Side-chain replacements in a minibinder against a bacterial DNA repair protein

The target was a bacterial DNA repair protein, or possibly one domain of it: MRCRRAATQCLVALTLIALTTGCQSVYYGTMEKFGYEKRDLLVSNVEDAREAQQDAKKQFESALEQFIAVTDYQGGDLEKQYRKLKGEYEDSQAQADKVRSRIADVERVAKDLFAEWEAELKQYTSAELRRNSQRQLQDTRARYQQMIAAMKRAERKLDPVLNAFHDRVLYLKHNLNARAIASLRTNRKAIESDIAKLIGDMNLSIAEADRFIQAMSEQK

The starting minibinder had this sequence: MSILELLIEVNQLFFSMYINNRLDSRSFRRLRRLRRQLRRMMSPRQYKAFERIYFFQKYLLYRSFRR

Computed backbone of the complex, before any changes:
């Protein structure tokens, strides 16, 4: 317990040292940051959101496996199986929170990138360069919209799945017996279907993130 | 490399981008590699704490470029 607190405190202390600089970066940043650097940050945030969805997908698969194991249980330590199932639910909630946070990170940078790009279009004196940049903006926005729609579709399925899973954990908590297991077994297909649909949308989202990342690297 | 050495490098990369007002793909790729190495070396509890700090640092970097 103390070793883990000490390790955590060391990580926090190292991070606090890094947080001490602010005002000058705003001034210099406006001179160097237009377009290209926010584009790199956007791609980096998309990669992080992709990774969060891969991790969440594996976690929901693990949770489903444990739910099946509990509902197929026919002997041994049922309380141990329940505690493992509860842990899978808690881990699934944590992974879902990470997915939401990484998608929000993507949306913030994208909003700023496109707003700046649109404002910069108005500054061109060359009509040819303005048209070229406008076509690139339209293409990039269209690719982004396709990707973010897939991410938001998967995100919307998180709470319904987690709520359905949580209900089953709560039910088993208060009814740690063969009757409750039989009841959960009879309605197991509903949660299996819900998790499968969520994982399917996550797979589509990951594929769209990969397409976006590749398209952005080809524009360089 | 030790966990401490990897953590120092993570902080150095974030600090460098922050103080120089530069974002770049190479730094982000290195940060992702370091995070994966730390994930393999740290306990789950240690990594969870590190990960929260890592993404807070990335958010602060974003804020510095927004203004």
């Amino acid at each position: 317990m103390r070793c883990r607190r000490a390790a955590t405190q060391c990580l926090v202390a190292l991070t606090l040292i890094a947080l001490t600089t602010g005002c000058q970066s705003v001034y210099y940043g406006t001179m160097e940051k237009f377009g290209y650097e926010k584009r790199d940050l956007l791609v980096s945030n998309v990669e992080d959101a992709r990774e969060a969805q891969q991790d969440a997908k594996k976690q929901f698969e693990s949770a489903l496996e444990q739910f099946i194991a509990v509902t197929d249980y026919q002997g041994g330590d049922l309380e141990k199986q329940y505690r493992k199932l509860k842990g899978e639910y808690e881990d699934s909630q944590a992974q879902a929170d990470k997915v939401r946070s990484r998608i929000a990170d993507v949306e913030r940078v994208a909003k700023d990138l496109f707003a700046e790009w649109e404002a910069e279009l108005k500054q061109y004196t060359s009509a040819e360069l303005r048209r070229n940049s406008q076509r690139q903006l339209q293409d990039t926005r269209a690719r982004y919209q396709q990707m973010i729609a897939a991410m938001k579709r998967a995100e919307r399925k998180l709470d319904p799945v987690l709520n359905a899973f949580h209900d089953r954990v709560l039910y088993l908590k208060h009814n740690l017996n063969a009757r409750a297991i039989a009841s959960l077994r009879t309605n197991r297909k509903a949660i299996e279907s819900d998790i499968a649909k969520l994982i399917g949308d996550m797979n589509l989202s990951i594929a769209e993130a990969d397409r976006f990342i590749q398209a952005m690297s080809e524009q360089k | 490399m030790s966990i401490l050495e990897l953590l120092i490098e993570v902080n150095q990369l974030f600090f460098s981008m922050y103080i120089n007002n530069r974002l770049d793909s190479r730094s982000f790729r290195r940060l992702r590699r370091l995070r994966r190495q730390l994930r393999r070396m740290m306990s789950p509890r240690q990594y969870k704490a590190f990960e929260r700090i890592y993404f807070f640092q990335k958010y602060l970097l974003y804020r510095s470029f927004r203004r």

All structures and binding outcomes described here were computational predictions, and none was checked by experiment.

The first candidate carried the replacements N21V and F28R, and its predicted affinity was far lower than that of the starting design, which remained the baseline. Binder N21, in a loop, had rested against target K33, while F28 in helix 2 had lain across target D40, L41 and S44. The candidate could not be placed reliably on the target. Arginine may have been a poor substitute for a ring beside a leucine, although either replacement could have been responsible.

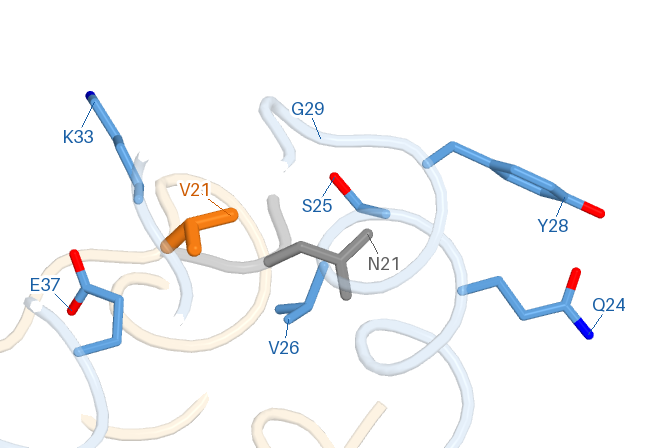
N21V is shown with target residues including Y28, K33 and E37, with the old side chain in gray, the new one in orange and the target's residues in blue. These views use one predicted model apiece and draw its polar contacts as dashes; the discussion ignores those that don't recur across predictions.

With F55I and R66Q, predicted binding was much weaker. Binder F55 in helix 3 had pressed against target D48 and R102, and R66 in the terminal loop had formed a salt bridge with target D112. No dependable complex emerged, perhaps because a broad aromatic face and a positive charge were removed together.

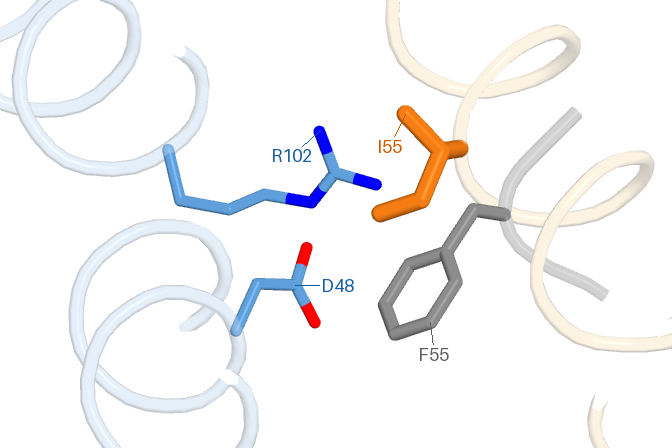
F55I is shown beside target D48 and R102.

The pair F28G and R45M was predicted to diminish binding greatly, leaving no credible bound arrangement. Binder R45 in helix 3 had made no consistent target contact, so suspicion fell on position 28, where glycine removed the packing side chain and may also have loosened helix 2.

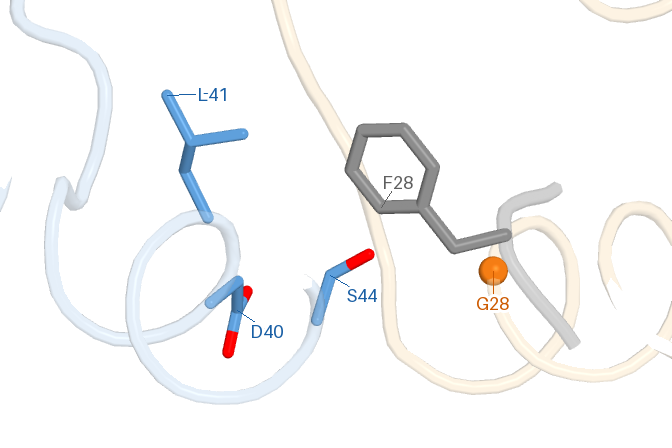
F28G is shown with target D40, L41 and S44.

R35E and E51K reversed two binder charges, and the modelled interaction became far weaker. R35 in helix 2 had formed salt bridges with target D48 and E51, while the binder's own E51 in helix 3 had paired with target K98. Each reversal would have set like charges face to face, a plausible reason why no reliable complex was found.

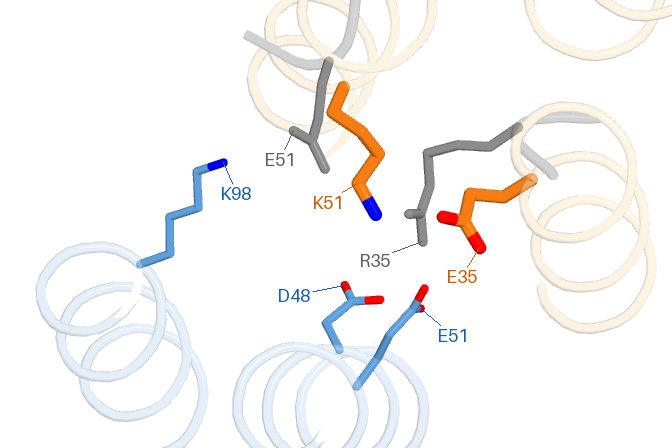
Binder replacements R35E and E51K are shown with target D48, E51 and K98.

Combining F28R with F65D gave a much lower predicted affinity and no trustworthy placement. Binder F65 in helix 3 had only grazed target K38, whereas F28 had been well packed. Every candidate lacking F28 had now fared badly, which suggested that its ring mattered, although it had never been replaced alone.

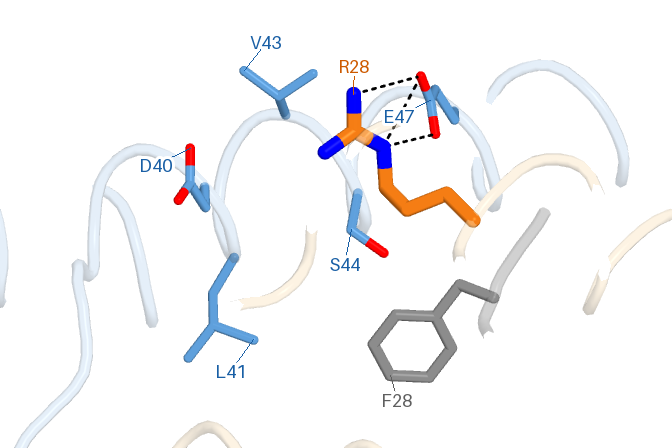
F28R is shown among target D40, L41, V43, S44 and E47.

For K58Y with R66Q, predicted binding was far weaker than the baseline's. Binder K58 in helix 3 had leaned on target L41, hydrogen-bonded to S44 and N45, and formed a salt bridge with D48. The new contacts could not be established, but a rigid, neutral tyrosine seemed unlikely to fill all these roles. The share due to R66Q was unknown.

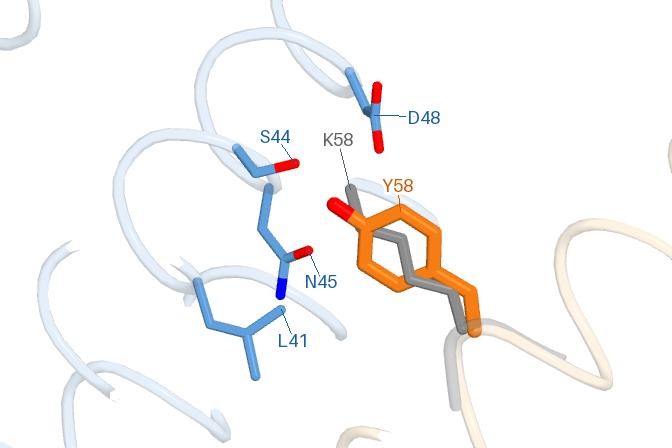
K58Y is shown with target L41, S44, N45 and D48, with the candidate laid onto the earlier design's pose.

The next candidate joined R32N to Y62W and had a lower predicted affinity. In binder helix 3, tryptophan preserved the tyrosine's packing against target L41, R108, V109 and D112, along with a hydrogen bond to D112. In helix 2, however, R32 had formed salt bridges with target E47 and D48, and the short, neutral asparagine only brushed target D48 and E51. Binder R35 also lost its bridge to target D48, while binder R39 gained one to target E51. Poorer charge pairing along helix 2 was the likelier cause.

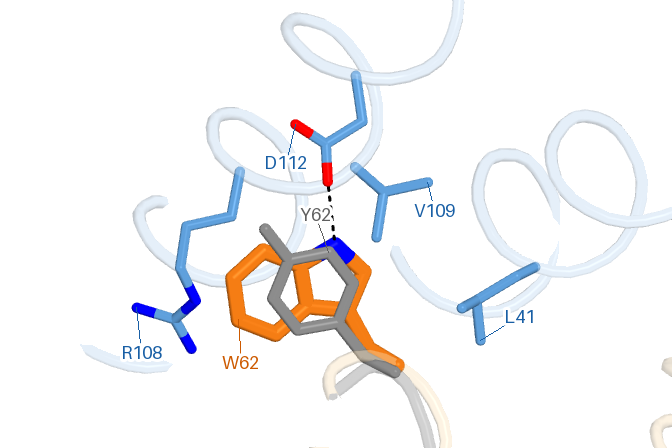
Y62W is shown with target L41, R108, V109 and D112, with the old binder laid onto the new pose.

R32H and M42Y weakened the modelled interaction. Binder loop position 42 had no lasting target contact before or after. Histidine at 32, like asparagine, lost the salt bridges and scarcely reached target D48 and E51. The binder shifted, pairing its R39 with target E51 and bringing its F65 against target E37, but these gains apparently did not make up for the missing arginine.

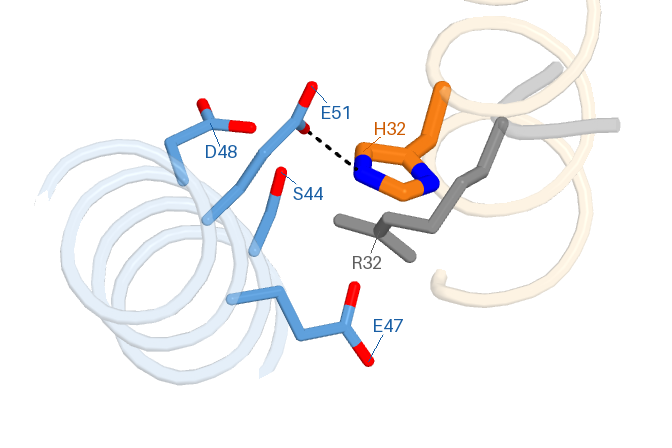
R32H is shown near target S44, E47, D48 and E51.

Y18I with R66K was predicted to boost binding, and both replacements entered the baseline. Binder Y18 in helix 1 had lightly touched target S25, whereas isoleucine made no regular contact. Lysine at 66 gave up the salt bridge to target D112 and merely skimmed that residue and target K38. The contacts did not explain the gain, although they suggested that this bridge was dispensable.

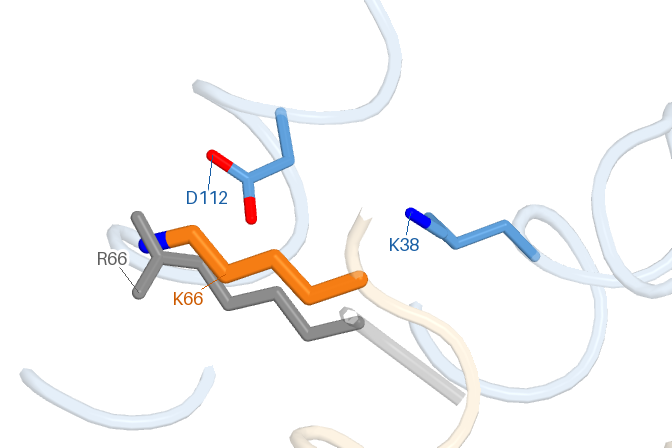
R66K is shown with target K38 and D112.

When E51L and F65E were added to this baseline, predicted affinity fell sharply and no convincing complex remained. Leucine at binder position 51 could not sustain the salt bridge to target K98. Binder F65 had made a backbone hydrogen bond to target K38, which glutamate could in principle have kept, so the lost charge pair was the more obvious suspect.

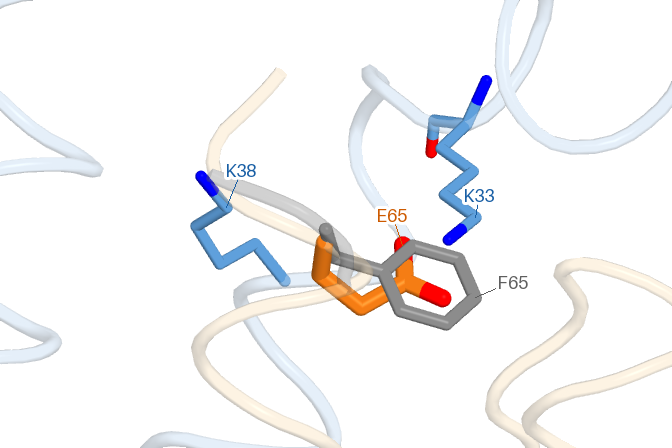
F65E is shown with target K33 and K38, with the candidate laid onto the earlier design's pose.

A candidate bearing E51D and K58M showed much weaker predicted binding, and its position on the target was uncertain. Aspartate kept the negative charge but had less reach toward target K98. Methionine resembled lysine in length yet lacked the amino group that had engaged target S44, N45 and D48. As with K58Y, the result was consistent with a need for that charged tip, without isolating it.

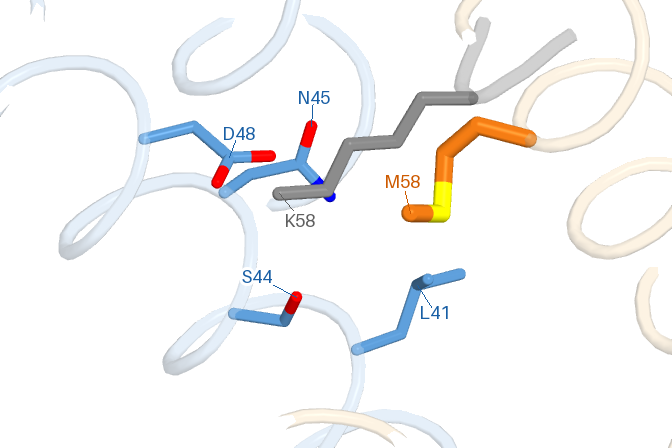
K58M is shown beside target L41, S44, N45 and D48.

S25R and Y62S together lowered predicted affinity. In binder helix 2, S25 had made only glancing contact with target D40 and K220; arginine formed a salt bridge with the former but came close to the like charge of the latter. Serine at 62 lost the hydrogen bond to target D112 and retained only faint contact with L41, R108 and V109, and the binder moved. Lost aromatic packing and charge repulsion may both have contributed.

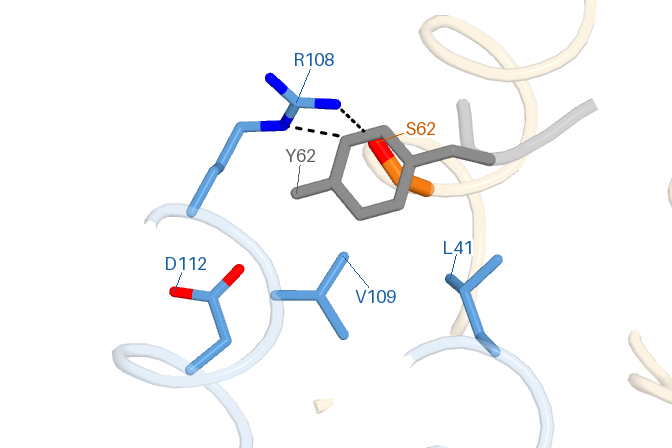
Y62S is shown with target L41, R108, V109 and D112.

With I19E and R35K, predicted binding was essentially unchanged, and the baseline was kept. Binder I19 in helix 1 had lain against target V26, while glutamate found no consistent partner. Lysine at 35 held the salt bridge to target E51 but not that to D48, in a shifted pose. Keeping a positive charge there appeared to be enough.

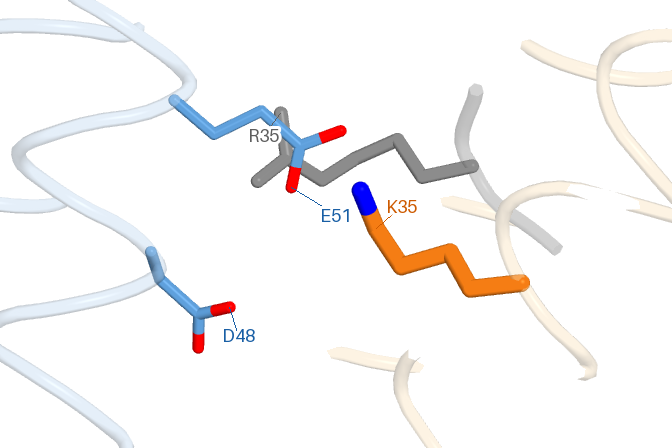
R35K is shown with target D48 and E51.

The modelled interaction grew stronger with Y62F and S64H, and both were carried forward. Phenylalanine still covered target L41, R108, V109 and D112 without the hydroxyl's hydrogen bond, suggesting that the ring was the useful part of the tyrosine. Also in helix 3, binder S64 had no persistent contact in the baseline, whereas histidine just reached target Q24 and S25. The pose shifted as well, and the gain could not be assigned to either replacement.

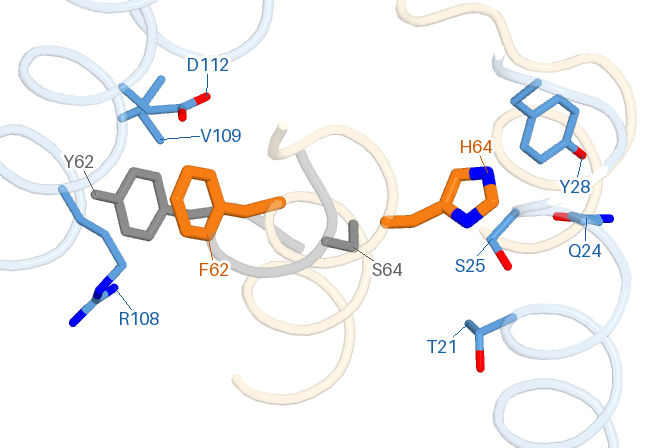
Y62F and S64H are shown with target residues including Q24, S25, R108, V109 and D112.

I18L and N21W were predicted to diminish binding. Binder I18 had by now settled against target T21, a contact that leucine did not keep. At binder position 21, tryptophan exchanged slight contacts with target Y28 and E37 for packing against Y27. Elsewhere, binder R32 lost its salt bridge to target D48, and the losses may have outweighed the new aromatic contact.

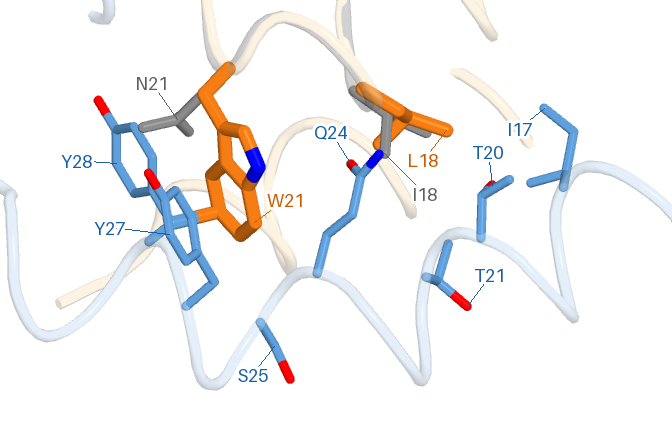
N21W and I18L are shown with target residues including T21, Y27 and Y28.

After the replacements S25G and R63L, predicted affinity was higher, and this candidate became the baseline. Binder S25 had been making a backbone hydrogen bond to target D40, which glycine only grazed, while position 63 in helix 3 had no stable target contact in either form. The binder repositioned, and its R67 gained a backbone hydrogen bond to target D112. The local contacts offered no explanation, so any benefit may have come through the altered pose.

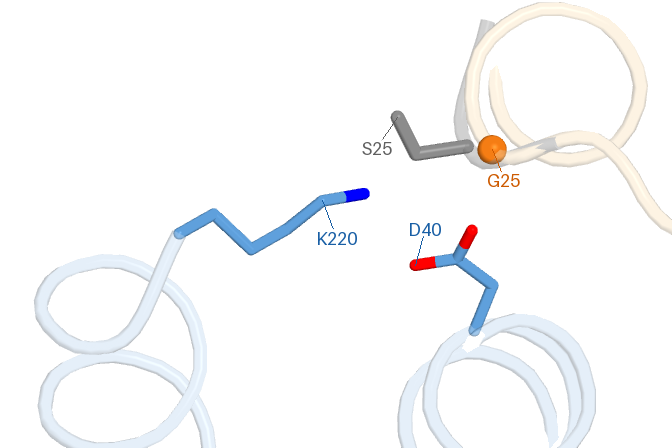
Binder replacement S25G is shown with target D40 and K220.

N20E with R35K left the modelled interaction about as strong as before, and neither was adopted. Binder position 20 in helix 1 had no regular target partner with either residue. Lysine at 35 again bridged to target E51 alone, and as the pose changed, binder K58 and F62 lost their packing against target L41. The contacts did not reveal why these losses were tolerated.

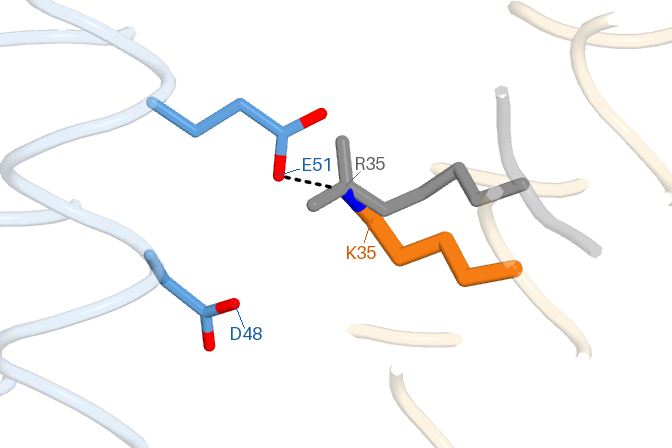
R35K is shown beside target D48 and E51.

The best design overall therefore carried Y18I, S25G, Y62F, R63L, S64H and K at position 66 from R66K. Its predicted binding was far stronger than that of the starting design, and its interface was modelled with confidence. Its sequence was: MSILELLIEVNQLFFSMIINNRLDGRSFRRLRRLRRQLRRMMSPRQYKAFERIYFFQKYLLFLHFKR

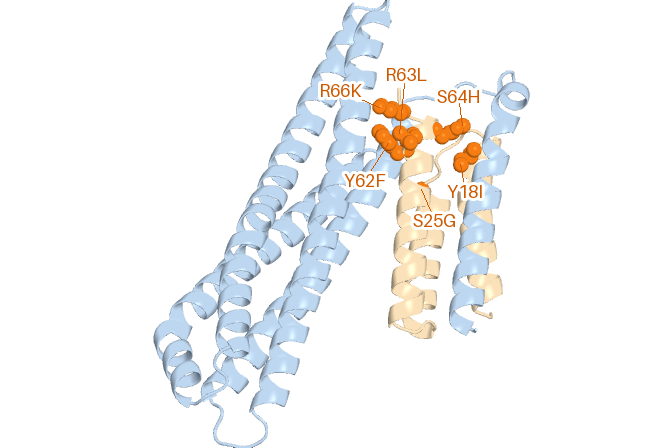
The whole final complex is shown with the target in pale blue, the binder in pale orange and the side chains that differ from the start as orange spheres.

Taken together, the predictions favored a binder whose second and third helices matched the target's charged helical surface and enclosed target L41. On helix 2, they favored long, positive side chains at 32, 35 and 39, facing target E47, D48, E51 and D55, with lysine tolerated at 35. On helix 3, they favored glutamate at 51 opposite target K98 and lysine at 58 to engage target S44, N45 and D48. Binder L23, F28 and an aromatic residue at 62, for which phenylalanine sufficed, supplied hydrophobic packing around target L41, while binder F55 and Y59 lay against target R102 and R108, respectively.

Because replacements came in pairs, the role of each position remained an inference. Within that limit, the predictions argued against removing the rings at binder positions 28, 55 and 62, neutralizing 32, 51 or 58, and reversing the charges at 35 and 51. They favored keeping this central chemistry while varying lightly engaged positions around it, although not every such change helped.